# Designing a minibinder for a Paenibacillus 2'-5' RNA ligase family protein

A surface that mixes exposed backbone, nonpolar patches and charged loops makes competing demands on a binder. Hydrophobic groups need to be covered, while any polar group taken out of water needs a new partner. The chosen site on a 2'-5' RNA ligase family protein from Paenibacillus posed this problem for a 90-residue minibinder.

Target sequence: MNAIREKVDAQSASGCDAHISLTLPLPGPLREPQCNELKRIASTIQPFTIHYGPLMNYLPHPGVCLAIEPQDKLDLLRTALEAAPVFEGAPQRRYPFSAHMTLAEFVTVDRSKELMVELQDTAPAGDFLCTAVSYAVPDENFRFTERGRLMLA

Starting binder sequence: MDPRTRAIAKDRFERLEAIFRRLSRSPGFSRKTRRRFRRLYRRARRAARRYFGDDDDDDDDFDDDDSSGSVDDGELPIFLVISFPNSPSQ

This is the structural model for those sequences.
Amino acid sequence: MNAIREKVDAQSASGCDAHISLTLPLPGPLREPQCNELKRIASTIQPFTIHYGPLMNYLPHPGVCLAIEPQDKLDLLRTALEAAPVFEGAPQRRYPFSAHMTLAEFVTVDRSKELMVELQDTAPAGDFLCTAVSYAVPDENFRFTERGRLMLA
Amino acid sequence: MDPRTRAIAKDRFERLEAIFRRLSRSPGFSRKTRRRFRRLYRRARRAARRYFGDDDDDDDDFDDDDSSGSVDDGELPIFLVISFPNSPSQ
Repeated sequence: MNAIREKVDAQSASGCDAHISLTLPLPGPLREPQCNELKRIASTIQPFTIHYGPLMNYLPHPGVCLAIEPQDKLDLLRTALEAAPVFEGAPQRRYPFSAHMTLAEFVTVDRSKELMVELQDTAPAGDFLCTAVSYAVPDENFRFTERGRLMLA
Repeated sequence: MDPRTRAIAKDRFERLEAIFRRLSRSPGFSRKTRRRFRRLYRRARRAARRYFGDDDDDDDDFDDDDSSGSVDDGELPIFLVISFPNSPSQ
């Protein structure tokens, strides 16, 4: 997974480990009381299996990603977390949540077409048990460092 | 375009727009870094308008010179994500 991302994502700021973005960014700092509240919310949600793949694109829009399922359980998890008071003041979503795992973010349309051909036989697919939500911070190169975990039930 | 693919693309651009806007206003980054994120925000917003035909051209130019150009790291934005297992630390 990450070796492919490093090769194809070298020209973009999204250099963190493979991840699925769950929420919009927190509108403010995450202090201990707010973090404990998020931990409690996450602990009410049972772990579930996430399936990733196949490779997808969004032509005519640039970029390639892996499809992610189940959308309904991921959306419920997102909704529960985003209902926490720490998200007050966050922008309202204009479009429905649709989870995906980005492989190439900052590429041209032509490069996206090339990547679909280049990766069609090597793009990863599989599953894993989702047991936690990570909270992470970016650096100036858009690389994320995990600061902690919110464990599911 | 498949309706599912269209939904993913819309969510992606909205997320990028929100992310880069938040990063561009984060006092934990240098002024130079915040300006880079602001340019990325504008590109994401422009791309969304170009591809989805959004007619709301509310260009909120919030780059007011950042007179407080702080480099204090106490205000870095937090993101909630699901990490893939056995990839980063294995």

The starting design laid its first helix across the target's loops, with a second helix alongside, and paired a short strand with the target's backbone. Each mutant carried substitutions in the binder and was compared with the current lead, initially the starting design. All structures and all effects on binding, whether gains, losses or ties, were computed rather than measured.

## F79K

F79K left predicted binding essentially unchanged, and the starting design remained the current lead. In the binder's strand, Phe79 had packed against target Pro25, Pro138 and Phe144. Lysine gave up the prolines but kept Phe144 and the backbone hydrogen bond to target Ala136. A new hydrogen bond to target His19 may have offset the lost packing.

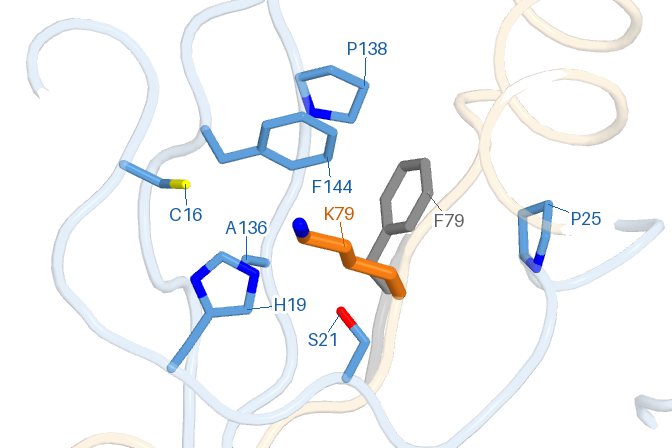
F79K, with the old side chain in gray, the new one in orange, and target residues including His19, Pro25 and Phe144 in blue. In every panel, a dashed line is a polar contact in that particular model; only those that persist from model to model count as bonds in the text.

## I8R

I8R was predicted to boost binding and became the current lead. Ile8, in the first helix, had rested against target Met56, Tyr58 and His100, whereas arginine retained only Met56 in this model. The contacts therefore did not explain the gain, although arginine's long stem and polar tip could suit such a mixed surface.

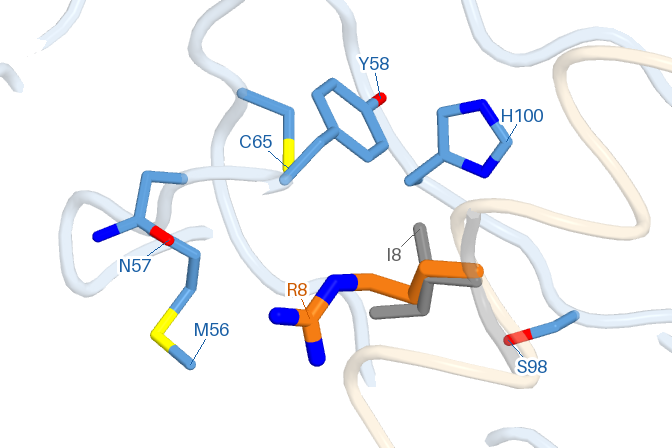
I8R beside target Met56, Asn57, Tyr58 and His100.

## E14D and I78T

Together, E14D and I78T reduced predicted binding and were dropped. In the first helix, the shorter Asp14 kept the salt bridge to target Arg94 and the backbone hydrogen bonds to Arg94 and Tyr95, but lost packing against Arg93. Just before the strand, Thr78 still touched target Leu26 and Leu30 and added Tyr135, though its hydroxyl may have suited these nonpolar neighbors poorly. Either substitution could have been responsible.

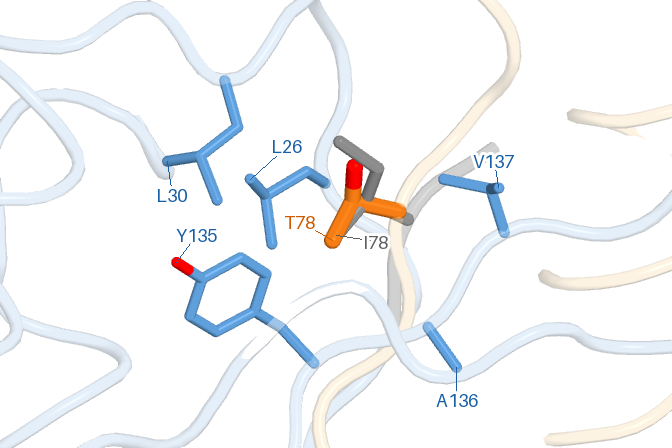
I78T among target Leu26, Leu30 and Tyr135.

## R4E and R22V

The mutant with R4E and R22V was expected to reduce affinity and was set aside. Both substitutions removed a polar interaction from the first helix. Reversing the charge at position 4 abolished a salt bridge with target Glu69. Val22 still touched target Pro25, but lost Pro27 and could not reproduce arginine's hydrogen bond to the Leu26 backbone.

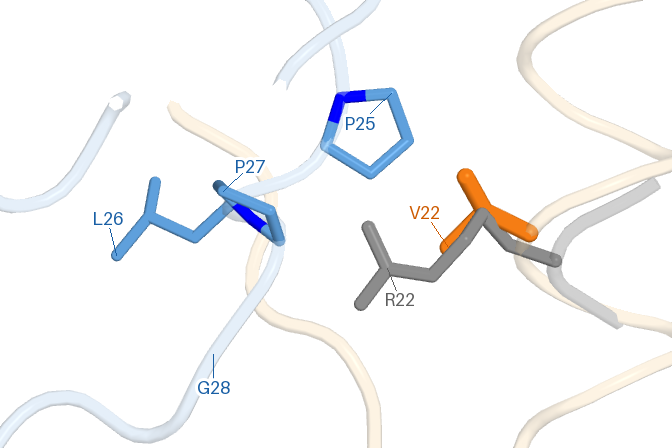
R22V next to target Pro25, Leu26 and Pro27.

## V81W and I82L

Predicted binding fell with V81W and I82L, so the current lead stood. Both strand residues kept their backbone hydrogen bonds, and Trp81 extended its packing from target His19 to Ala136 and Phe144. Leu82 retained target Leu22 and Cys130, but exchanged Ile50 and Phe128 for Val133. Either the bulky indole or leucine's different branching may have disturbed the strand's fit.

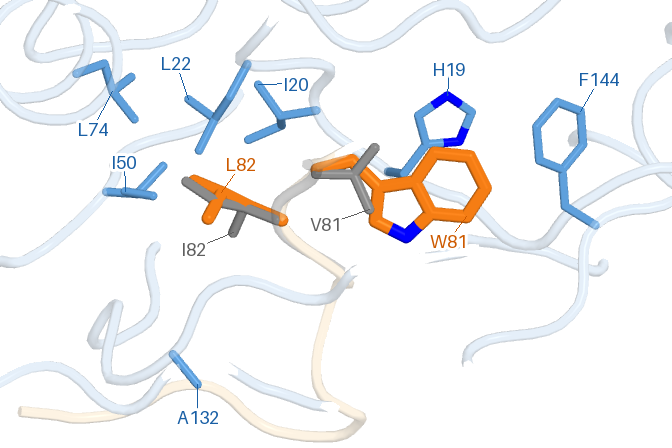
V81W and I82L with target His19, Leu22, Ile50 and Phe144.

## R22P and F37L

R22P with F37L was predicted to diminish binding and was not kept. Pro22 lost arginine's contacts with target Pro25, Leu26 and Pro27, while Leu37, in the second helix, no longer reached target Glu140 and Phe142. The binder also shifted on the target and lost the salt bridge from its Asp11 to target Arg93. Proline lacks a backbone NH and may have distorted the first helix.

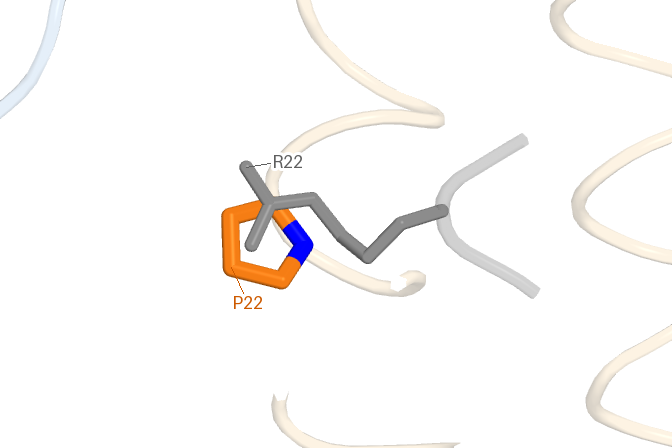
R22P, with the old binder laid onto the new pose and no target residue near enough to be drawn.

## F79V and S87D

F79V and S87D improved predicted binding, and both joined I8R in the current lead. Val79 gave up target Pro138 but preserved Pro25, Phe144 and the backbone bond to Ala136. Valine's β-branched side chain favors strands, which may have helped. Neither serine nor aspartate at loop position 87 made a lasting contact in this comparison, yet a contribution from S87D could not be excluded.

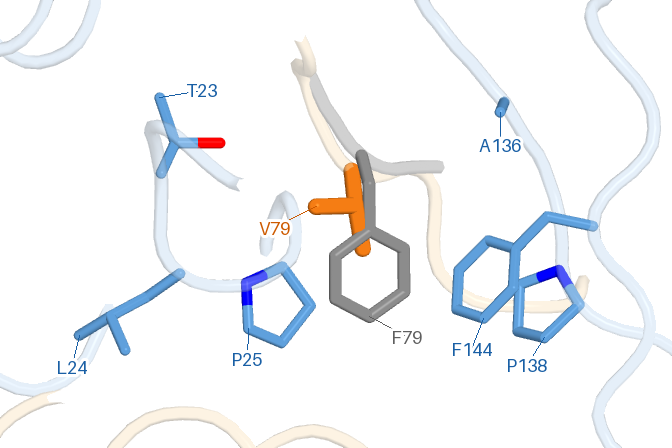
F79V near target Pro25, Ala136, Pro138 and Phe144.

## K10E and N86G

The combination of K10E and N86G was expected to enhance affinity and was adopted as the current lead. Glu10, in the first helix, packed against target Tyr95 as lysine had, while Gly86 lost a hydrogen bond from the binder's tail to target Asn2. Binder Glu14 and Glu17 regained salt bridges to target Arg94 seen in the starting model. A more acidic helix plausibly suited this arginine-bearing loop, though glycine's flexibility might also have helped.

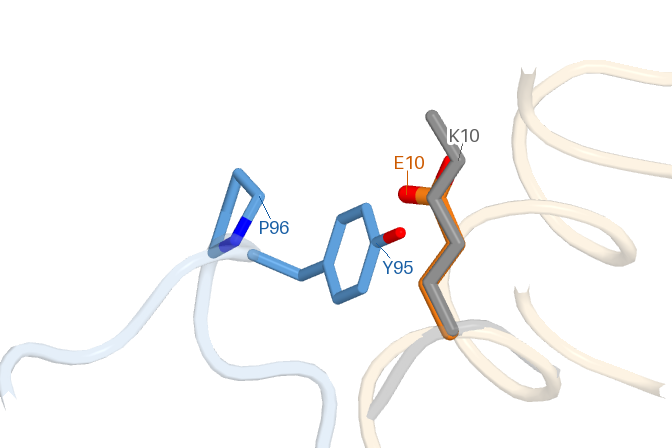
K10E beside target Tyr95 and Pro96.

## L80A

On its own, L80A reduced predicted binding, and leucine was retained. Ala80 preserved the strand's backbone hydrogen bonds to target Leu22 and Thr23, but could not reach target Leu81, Phe87 or Tyr135. Backbone pairing apparently could not make up for leaving this hydrophobic pocket unfilled.

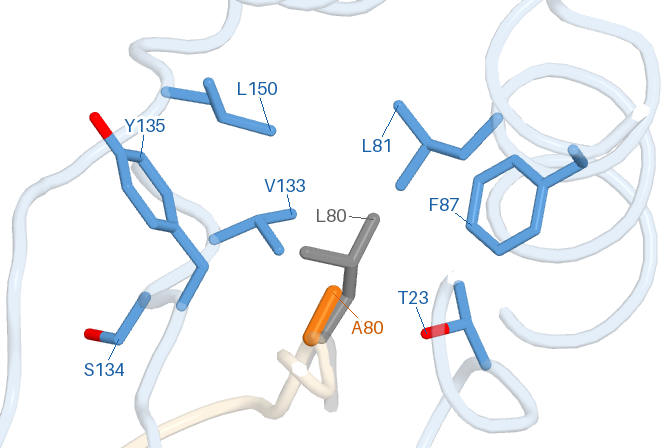
L80A facing target Thr23, Leu81, Phe87 and Tyr135.

## R6K and I82G

R6K combined with I82G was predicted to diminish binding, and neither was carried forward. Position 6, in the first helix, made no persistent target contact with either side chain. Gly82 kept the backbone bond to target Ile20 but lost all packing against Leu22, Ile50, Phe128 and Cys130. An emptied pocket and a floppier strand were the likely causes.

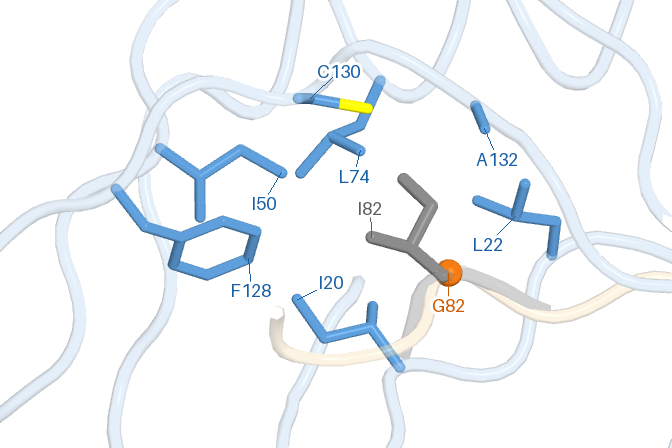
I82G amid target Leu22, Ile50, Phe128 and Cys130.

## R4A and P77V

With R4A and P77V, expected affinity declined, and the current lead stayed in place. Arg4 had no stable target partner in the lead, nor did alanine, and Val77 touched target Pro138 just as proline had. The contacts offered no clear explanation, although proline's rigidity may have organized the loop entering the strand.

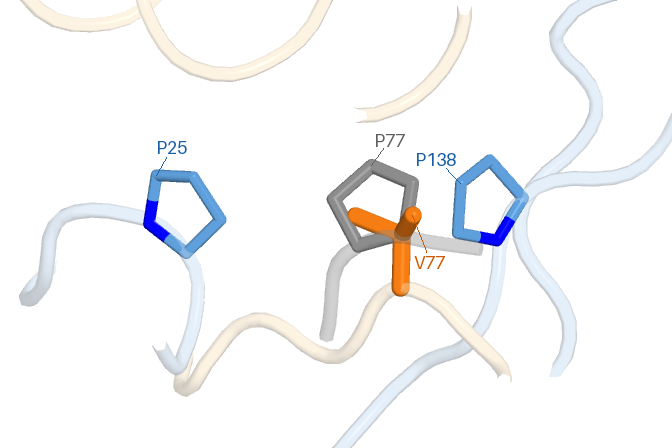
P77V near target Pro25 and Pro138.

## R6K and S83K

Predicted binding was about the same with R6K and S83K, which were not adopted. Lys6 again found no target partner. Ser83, in the strand, had only grazed the target, whereas lysine packed against target Ser134 and formed a salt bridge with Asp17. The cost of ordering and partly dehydrating lysine may have canceled the attraction.

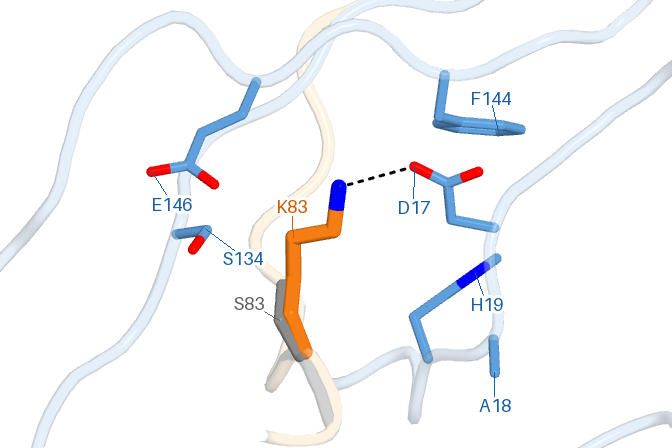
S83K with target Asp17, Ser134 and Glu146.

## R8V and F20Y

R8V and F20Y sharply reduced predicted binding and were discarded. In the current lead, Arg8 packed against target Met56, Tyr58 and His100 and hydrogen-bonded to the Asn57 backbone. Valine kept the packing but lost that bond. Farther along the helix, Tyr20 retained target Phe142 but lost Phe106, perhaps because its hydroxyl fitted poorly between aromatic rings. The earlier gain from I8R implicated position 8 without clearing position 20.

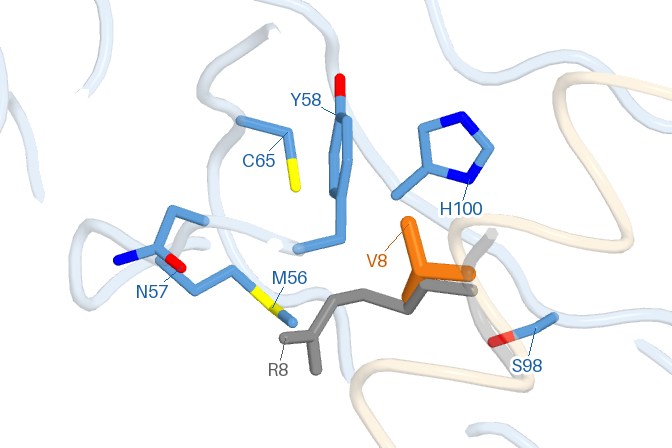
R8V beside target Met56, Asn57, Tyr58 and His100.

## E14I and D87N

A large drop in predicted binding followed E14I and D87N, leaving the current lead in place. Without a carboxylate, Ile14 lost the salt bridge to target Arg94 and the bonds to the Arg94 and Tyr95 backbone, and touched target Leu24 and Pro91 instead. Asn87 removed a like-charge encounter with target Asp17 and hydrogen-bonded to Asn2 and the Ala18 backbone. Since those changes looked favorable, E14I was the more probable cause.

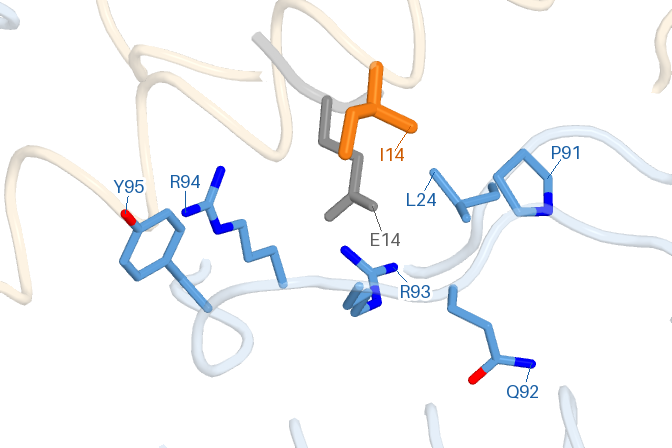
E14I with target Leu24, Pro91, Arg93, Arg94 and Tyr95.

## E14D and V79Y

Pairing E14D with V79Y was expected to reduce affinity greatly, and the pair was rejected. Asp14 again kept its polar bonds but lost packing against target Arg93. Tyr79 had the same partners as valine, target Pro25, Ala136 and Phe144. Elsewhere, binder Arg12 lost its salt bridge to target Glu105 and binder Ile19 left Pro25. The short acid or the larger ring may have unsettled the helix, but the local contacts hardly explained so large an effect.

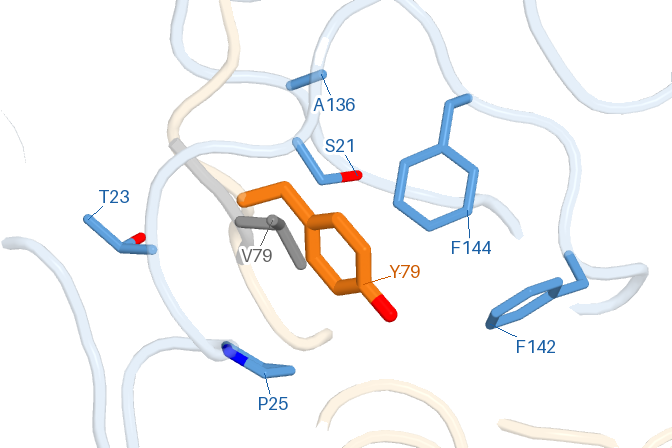
V79Y near target Pro25, Ala136, Phe142 and Phe144.

## S83K

S83K alone made no appreciable difference to predicted binding and was not kept. In place of serine's glancing contacts, lysine formed salt bridges with target Asp17 and Glu146, apparently for no net benefit. The similar outcome with and without R6K also suggested that R6K was harmless, pointing to I82G as the cause of the earlier loss.

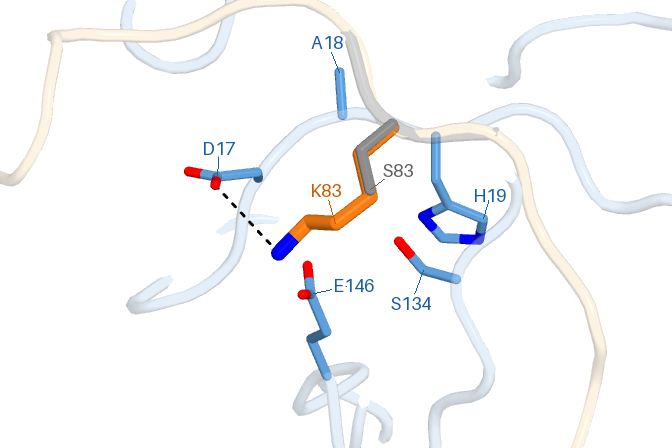
S83K among target Asp17, His19, Ser134 and Glu146.

## L16M and R49Q

The L16M and R49Q mutant was predicted to diminish binding and did not replace the current lead. In the first helix, Met16 traded leucine's contact with target Phe142 for one with Glu105, a poorer partner for a nonpolar chain. Gln49, in the second helix, removed a positive charge near target Arg94, but any relief was apparently insufficient.

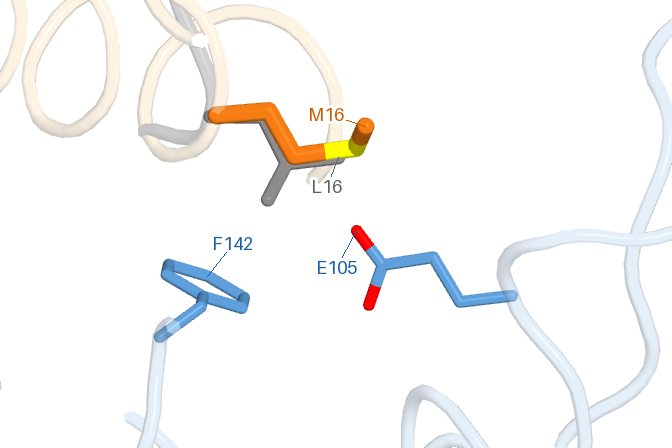
L16M with target Glu105 and Phe142.

## I78Y and V79Q

I78Y and V79Q lowered expected affinity and were also left out. Both preserved their backbone hydrogen bonds. Tyr78 reached target Arg147 but stopped packing against Leu26, while Gln79 exchanged packing on target Pro25 for a hydrogen bond to the Thr23 backbone. The new contacts may have been worth less than the compact nonpolar fit they replaced.

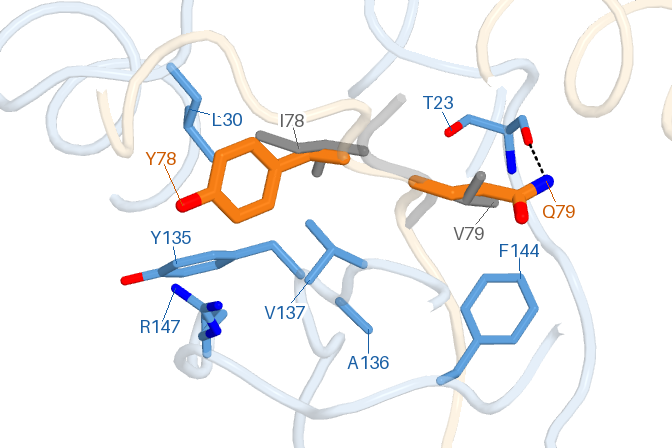
I78Y and V79Q with target Thr23, Leu30, Tyr135, Phe144 and Arg147.

## What the target asks of a binder

The best design carried I8R, K10E, F79V, N86G and S87D. Its interface was modelled with confidence, and its predicted binding was much improved over the start.

Final binder sequence: MDPRTRARAEDRFERLEAIFRRLSRSPGFSRKTRRRFRRLYRRARRAARRYFGDDDDDDDDFDDDDSSGSVDDGELPIVLVISFPGDPSQ

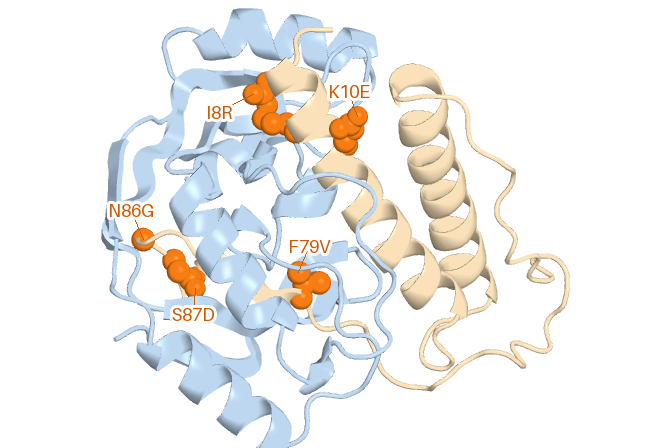
The whole final complex, with the target in pale blue, the binder in pale orange and side chains that differ from the start as orange spheres.

The predictions favored a backbone-paired strand anchored by hydrophobic side chains: binder Leu80 against target Leu81, Phe87 and Tyr135, and binder Ile82 against target Leu22, Ile50 and Phe128. Binder Phe84, never varied, extended this packing. The preferred design had compact nonpolar residues at 78 and 79, although 79 had accepted lysine in place of phenylalanine.

Along the first helix, the predictions favored arginine at 8, within reach of the target's Asn57 backbone, and glutamate at 14, with further acids near target Arg93 and Arg94. Binder Leu16 and Phe20 covered the target's aromatic patch at Phe106 and Phe142, and binder Arg22 bonded to the target's Leu26 backbone. Apart from position 8, these helix preferences rested on paired substitutions and were less certain.

The models argued against truncating the strand's anchors and, more tentatively, against replacing Glu14, putting proline in the middle of the helix, or adding bulky rings at 78, 79 or 81. Extra salt bridges from position 83 brought no predicted gain.